The target is a DinB-like domain-containing protein from Bacteroidota.

Target sequence: MTTTTAPELFVKMILDRWYASIANCDTLLNSLTDETLQKEIAPGKNRGIYLLGHLIAVHDDLLILLDMGGKLYPELNEPFIKFPDKAVQQLPTVSELRTFWVKQSEVIKQKFDKLKPEEWFEKHTAVNAEDFEKEPHRNKLNIVVTRTSHLQYHLGQLQLLK

Starting nanobody, numbered sequentially along the chain: EVQLLESGGGLVQAGDSLRLSCAASGRTSSIKDVGWFRQAPGKEREFVAAIRLKSGSTYYADSVKGRFTISRDNAKNTVYLQMNSLKPEDTAIYYCAAAEGLFDLYYFYAGDFDYWGQGTQVTVSS

Modelled complex:
């Protein structure tokens, strides 16, 4: 019988929250029509299509921060990272964004599966070695913690479309 | 509802200083972060600086570190951007933005800011 190490335990706890959050988002997106996703979540607030594109674009930064390759969809940076909703007229369709979401979620899972537990505690790419020595919590696992929180925040907003 | 009112823009010479203000009104107690973004003609909008209102923690884009200082006056519900040693490349429309969500994403994404000001023009001549 193998004893679970602390790195293995913490990685499992955090990744389980990420995958559960992705699954919750999958379920919600599958329950919404493309037409419904074109609507604002509340008067004067972001549209569903914007929130979906924003999540995809933010999750592409996971690949950069975790040193797992380049962005899958760098074309999403302008409309969904650099600008607020409605500032860019031409967006990908909801259907295109659904395809991007599914593909990206799978690529991220494949990349996550390749890291050993200990590697999750190494610095991420946006912190230098000197700062990391002083602040070792700025590691790759913490990137997943912050993105899981961010995903759940926007998932809560998207629920308003139901 | 939160409204943001920017002021303090103008035309200055390289090397000059300028202070931008962002006055917040309405339901301001919901605001967690206030930031400044800028957009030069033909360029993408970019993050400049942010302050977390609760802790007072400040964050800066590399291009402005050491020259710009973000600060707050809680009594006036106002956030300031002090811009020193201005350069022609600082020429842009500067936008104040406010976020109700609390995020530690390392990056500041425009899509996470819920309220935006009208923008104020800063022009730095050489």
């Amino acid at each position: 019988m193998t004893t679970t190490t602390a790195p293995e335990l913490f990685v499992k706890m955090i990744l389980d929250r990420w995958y559960a959050s992705i699954a919750n988002c999958d379920t919600l997106l599958n329950s919404l029509t493309d037409e419904t996703l074109q609507k604002e979540i509340a008067p004067g607030k972001n549209r569903g299509i914007y929130l979906l594109g924003h999540l995809i674009a933010v999750h592409d930064d996971l690949l950069i921060l975790l040193d797992m390759g380049g962005k899958l969809y760098p074309e999403l940076n302008e409309p969904f990272i650099k600008f607020p909703d409605k500032a860019v007229q031409q967006l990908p369709t909801v259907s295109e964004l659904r395809t991007f979401w599914v593909k990206q979620s799978e690529v991220i899972k494949q990349k996550f599966d390749k890291l050993k537990p200990e590697e999750w505690f190494e610095k991420h790419t946006a912190v230098n070695a000197e700062d990391f020595e002083k602040e070792p919590h700025r590691n790759k696992l913490n990137i997943v913690v912050t993105r899981t929180s961010h995903l759940q925040y926007h998932l809560g907003q998207l629920q308003l479309l139901k | 509802e939160v409204q943001l009112l920017e002021s303090g823009g103008g035309l200055v010479q390289a090397g000059d200083s300028l202070r931008l203000s962002c006055a917040a009104s309405g339901r301001t107690s919901s605001i967690k972060d206030v930031g400044w973004f800028r957009q030069a003609p033909g360029k993408e909008r970019e993050f400049v600086a942010a302050i977390r209102l609760k802790s007072g923690s400040t964050y800066y884009a590399d291009s402005v570190k050491g020259r710009f200082t973000i600060s707050r006056d809680n009594a006036k519900n106002t956030v300031y951007l002090q811009m020193n040693s201005l350069k022609p490349e600082d020429t842009a429309i500067y936008y104040c933005a406010a976020a109700e969500g609390l995020f530690d994403l390392y990056y500041f994404y425009a899509g996470d800011f819920d309220y935006w000001g009208q923008g104020t023009q800063v022009t730095v001549s050489s």

All structures and binding effects described here come from prediction, and none has been measured.

Round 1. Under Gly101Asp, the interface with the target is predicted to become neither stronger nor weaker. Gly101, in the binder's CDR3, only grazes the target's Tyr153, and aspartate finds no lasting partner. Elsewhere, the binder's Phe103 gains contact with target Ser149, while its Tyr106 meets target Ile143 but loses a hydrogen bond to the backbone of target Ala126. The starting sequence remains the working design.

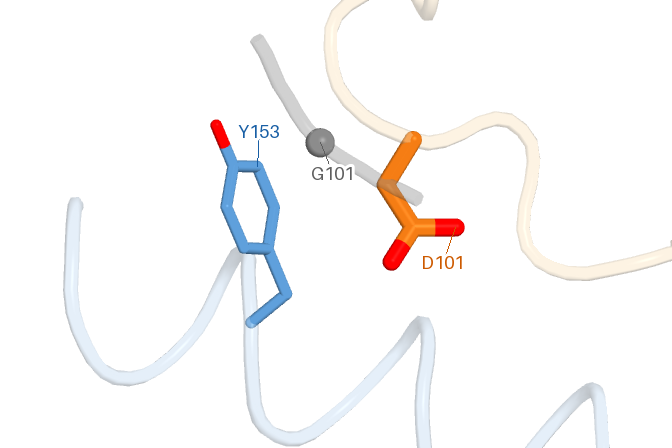
Gly101Asp beside target Tyr153, with the old side chain in gray, the new one in orange and target residues in blue. Each close-up shows one of several predicted models, with close polar atoms joined by dashes; the text counts only contacts that most of the models share.

Round 2. Following Asp33Glu, the binder is predicted to bind the target more strongly. This CDR1 position makes no sustained contact with the target as either residue, and the mutation keeps the charge while adding one methylene. The binder's Tyr106 leaves target Ala126 and settles against Ile143, but a similar shift brought no benefit in round 1, so the contacts do not explain the gain. Glu33 enters the working design.

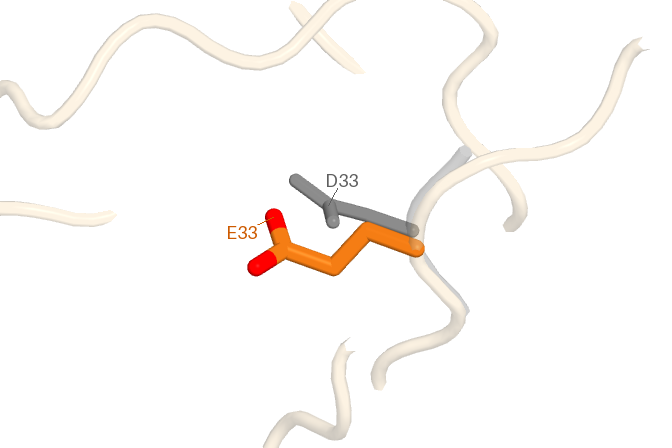
Asp33Glu, with no target residue near enough to be drawn.

Round 3. Flag on Gly101Ala: a predicted gain in affinity. Where glycine only brushes the target's Tyr153, alanine packs against it. A methyl group suits an aromatic neighbor and, unlike the aspartate tried earlier, brings no charge that needs water or a partner. Alanine may also stiffen the loop, though the new packing is the visible change. Ala101 is carried forward.

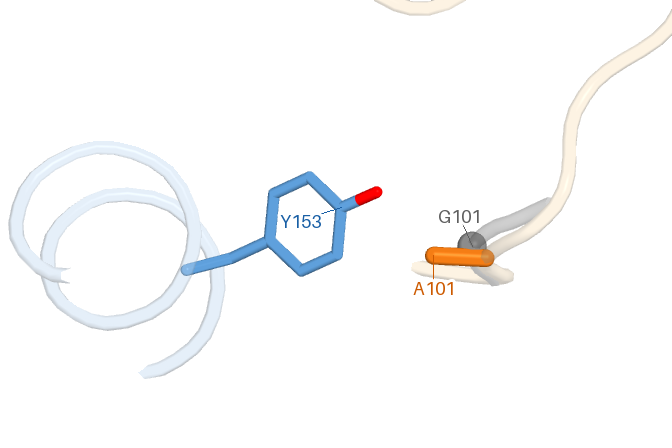
Gly101Ala and target Tyr153.

Round 4. Under Leu105Ile, the interface is expected to weaken. Leu105, in CDR3, lies against Thr146, Arg147 and His150 on a target helix, and its backbone hydrogen-bonds to Arg147. Isoleucine keeps all of this, and the binder's Tyr106 even adds a hydrogen bond to target His124, so no lost contact accounts for the result. Isoleucine branches closer to the backbone than leucine does, which may make the same contacts less comfortable. Leu105 stays.

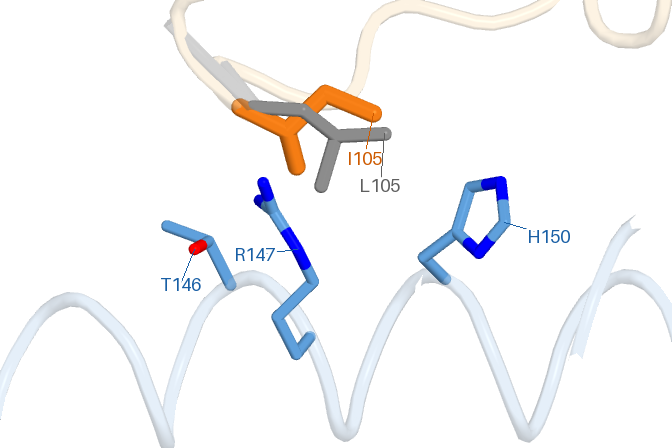
Leu105Ile with target Thr146, Arg147 and His150.

Round 5. Following Gly111Asp, predicted binding is much weaker. Gly111, also in CDR3, sits close enough to the target for its backbone to hydrogen-bond to Tyr50. Aspartate gives up that bond and presses against target Tyr50 and His54. Next door, the binder's Ala110 loses its backbone hydrogen bond to target Ile81 and its contact with Phe83. In the framework, Gln39 also leaves target Phe83, while Glu44 moves onto it. The likely reading is that a side chain here pushes the binder out of its seat. The mutation is dropped.

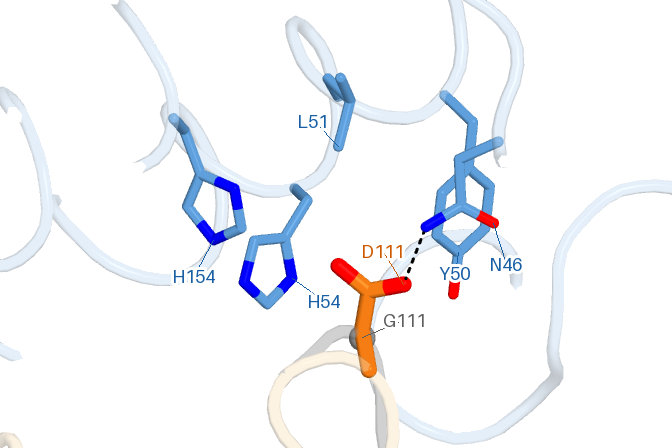
Gly111Asp among target Asn46, Tyr50, Leu51, His54 and His154.

Round 6. Flag on Tyr106Val: affinity is predicted to rise. In the working design this CDR3 tyrosine packs against the target's His124, and its other contacts have shifted from round to round. Valine keeps His124 and also reaches target Leu65. A compact aliphatic side chain is a natural partner for leucine, and it probably fits this spot better than the long, hydroxyl-tipped ring. Val106 joins Glu33 and Ala101 in the working design.

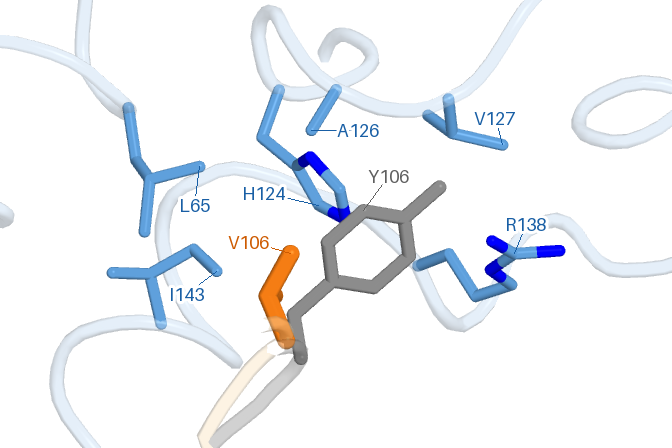
Tyr106Val with target residues including Leu65, His124, Ala126 and Ile143.

Round 7. Under Leu105Thr, the modelled interface becomes weaker. Threonine still touches the target's Arg147, but it loses leucine's packing on Thr146 and His150 along with the backbone hydrogen bond. A new contact between the binder's Tyr109 and target Arg147 does not make up for this. Threonine is shorter and more polar than leucine, and it shares isoleucine's early branch, so both results suggest that this site prefers leucine's reach and shape. The working design is unchanged.

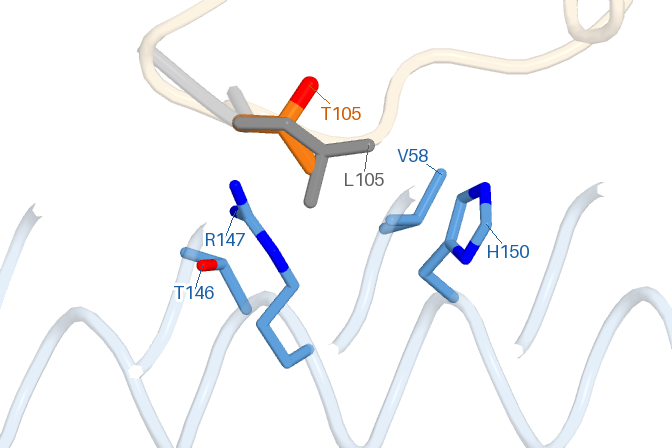
Leu105Thr with target Val58, Thr146, Arg147 and His150.

Round 8. Following Tyr115Gln, the binder is expected to bind about as strongly as before. Tyr115, near the end of CDR3, hydrogen-bonds to the target's Lys45 in the starting model but hardly reaches it in the working design. Glutamine is just as marginal. Exchanging a ring for a flexible amide seems to matter little where so little is touched, and Tyr115 is retained.

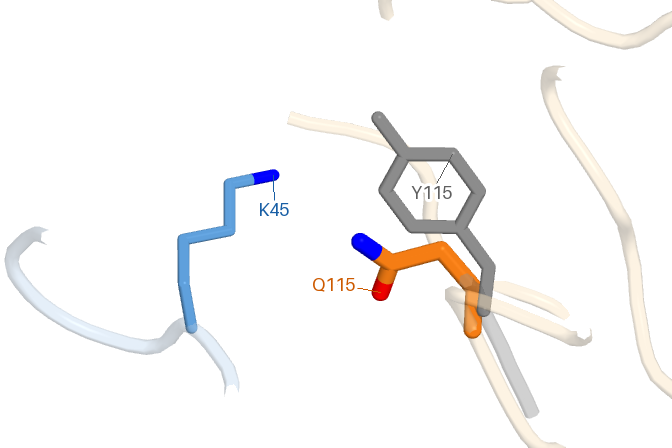
Tyr115Gln and target Lys45.

Round 9. Flag on Gly111Leu: a large predicted loss of affinity. In the current model, glycine sits lightly against the target's Asn46, Tyr50, His54 and Ile81. Leucine packs against target Tyr50, Leu51, His54 and His154, while the binder's framework Trp116 loses its contact with target Pro84. The added contacts probably reflect crowding. Since a charged and a hydrophobic side chain both fare badly, the position seems to need glycine's small size or its backbone freedom. Gly111 stays.

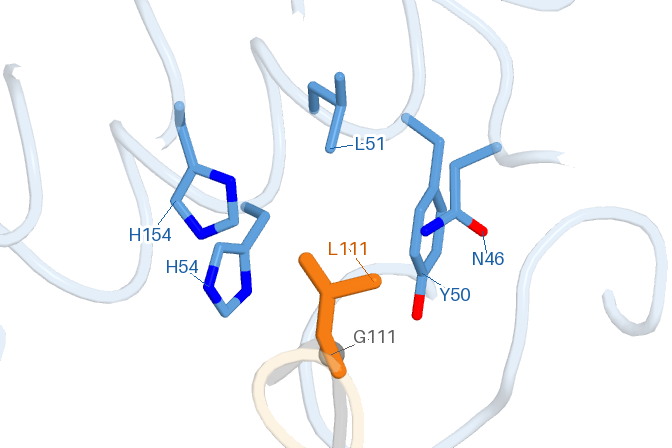
Gly111Leu among target Asn46, Tyr50, Leu51, His54 and His154.

Round 10. Under Phe103Pro, the interface is predicted to become far weaker. Phe103, in CDR3, rests against the target's His150 and Tyr153, two rings that suit an aromatic partner. Proline leaves Tyr153 and scarcely reaches His150. It also restricts the backbone, so lost packing and a distorted loop may both contribute. The binder's Tyr115 regains its hydrogen bond to target Lys45 without rescuing the design, and the mutation is set aside.

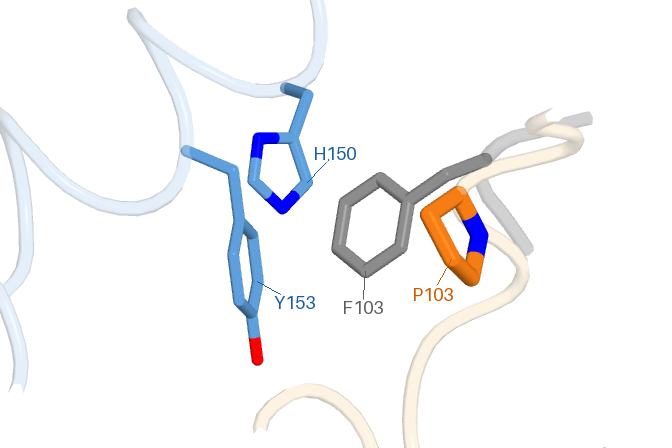
Phe103Pro with target His150 and Tyr153.

Round 11. Following Asp114Ser, computed binding stays roughly where it is. This CDR3 aspartate only skims the target's Tyr153, and serine makes no consistent contact. The bond from binder Tyr115 to target Lys45 appears again, with no evident benefit. The negative charge at position 114 seems to contribute little, and the working design keeps Asp114.

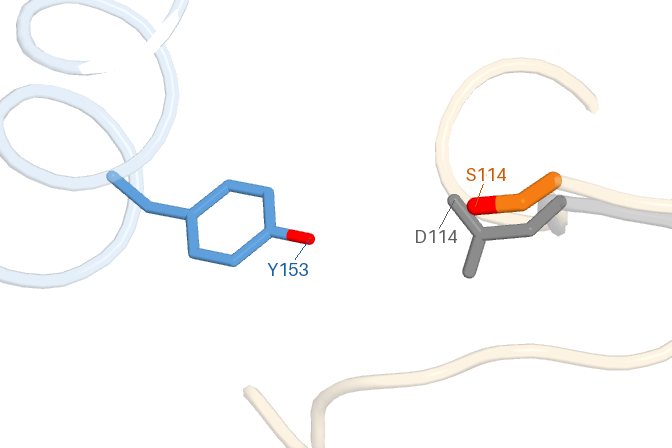
Asp114Ser and target Tyr153.

Round 12. Flag on Ala101Arg: a predicted drop in affinity. Arginine packs on the target's Tyr153 just as alanine does, so the contacts alone do not separate them. It gains no hydrogen bond or salt bridge to offset the cost of confining a long, charged side chain. Together with the glycine and aspartate results, this suggests that a small nonpolar group serves best here. Ala101 is kept.

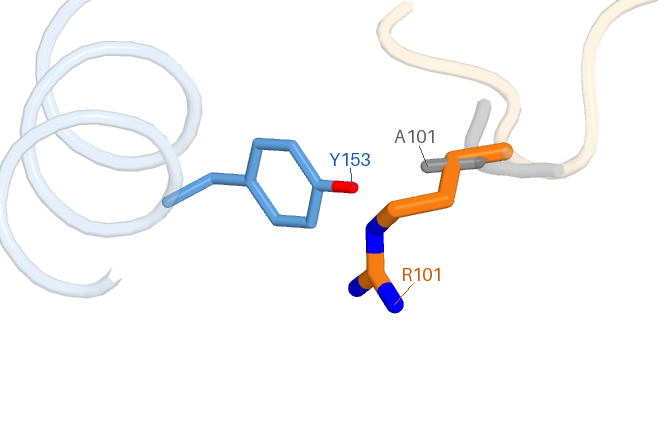
Ala101Arg and target Tyr153.

Round 13. Under Tyr109Asp, the interface is expected to lose strength. Tyr109, in CDR3, does two jobs: it packs against the target's His54, Val58, Asp61 and Ile81, and it hydrogen-bonds to Asp61 and Arg147. Aspartate retains only the packing on His54 and Ile81 and puts a negative charge near Asp61. Lost packing, lost bonds and repulsion could all contribute, and this one mutation cannot tell them apart. The link from binder Tyr115 to target Lys45 returns but does not compensate. Tyr109 remains.

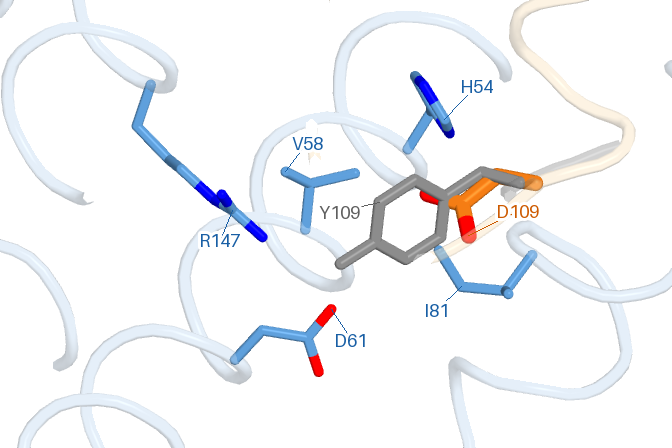
Tyr109Asp with target His54, Val58, Asp61, Ile81 and Arg147.

Round 14. Following Tyr107Phe, the binder is predicted to hold the target about as well as before. Both residues at this CDR3 position pack on the target's Asp61 and Leu65. The ring therefore appears to supply the contact, with the hydroxyl adding little, in contrast to the binder's Tyr109, which hydrogen-bonds to the target. The working design keeps Tyr107.

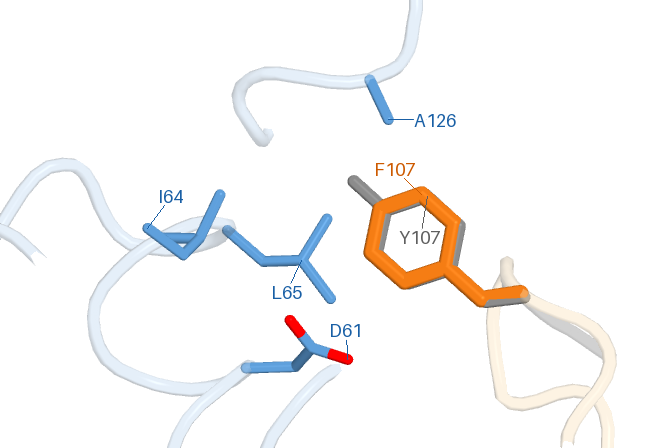
Tyr107Phe with target Asp61, Ile64, Leu65 and Ala126.

Round 15. Flag on Tyr115Phe: little or no predicted effect on affinity. Phenylalanine, like tyrosine, makes only glancing contact with the target's Lys45. With glutamine also neutral, neither the hydroxyl nor the ring looks important at this position. The mutation is not adopted.

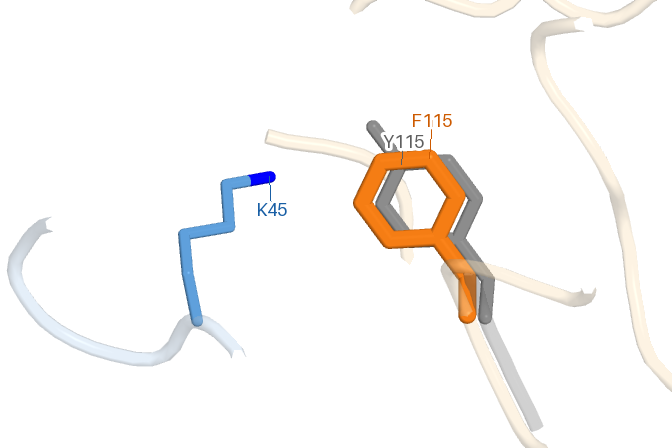
Tyr115Phe and target Lys45.

The best design overall is Asp33Glu/Gly101Ala/Tyr106Val. It is predicted to bind far more strongly than the starting nanobody, and its interface is modelled with confidence.

Final sequence: EVQLLESGGGLVQAGDSLRLSCAASGRTSSIKEVGWFRQAPGKEREFVAAIRLKSGSTYYADSVKGRFTISRDNAKNTVYLQMNSLKPEDTAIYYCAAAEALFDLVYFYAGDFDYWGQGTQVTVSS

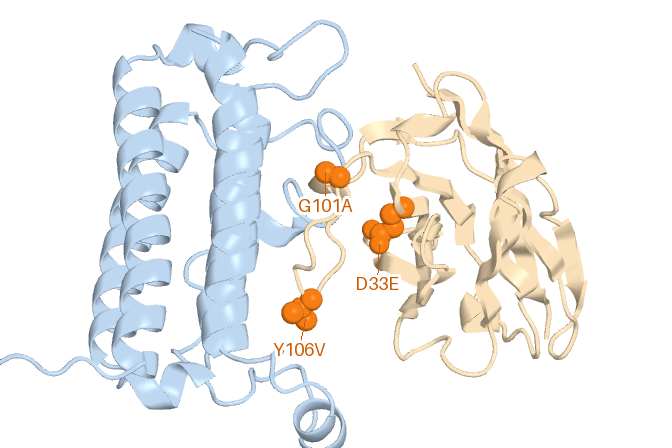
The final complex, with the target in pale blue, the binder in pale orange and the side chains changed by Asp33Glu/Gly101Ala/Tyr106Val as orange spheres.

For this target, the predictions favor a CDR3 that fits closely against the helices. They favor an aromatic Phe103 on the target's His150 and Tyr153, with a small nonpolar Ala101 beside Tyr153. Leucine is preferred at 105, against target Thr146, Arg147 and His150, and a compact valine at 106, between target Leu65 and His124. Tyr109 supplies both packing and hydrogen bonds to target Asp61 and Arg147, and position 111 is best left as glycine. Glu33 is favored too, for reasons the contacts do not reveal.

Several other contacts persist in the model but are not tested by mutation. The binder's Asp112 hydrogen-bonds to target His54, His150 and His154, and the backbone of its Ala110 pairs with target Ile81. Framework residues Gln39, Glu44, Arg45 and Trp116 rest on the target loop from Lys82 to Pro84, with Glu44 close to the like charge of target Glu78.

There is latitude at binder position 107, where tyrosine and phenylalanine both serve, and the mutations tried at 114 and 115 make little difference. The predictions argue most strongly against a side chain at 111 or proline at 103, and also against β-branched residues at 105, arginine at 101 and an acid at 109, next to the target's Asp61.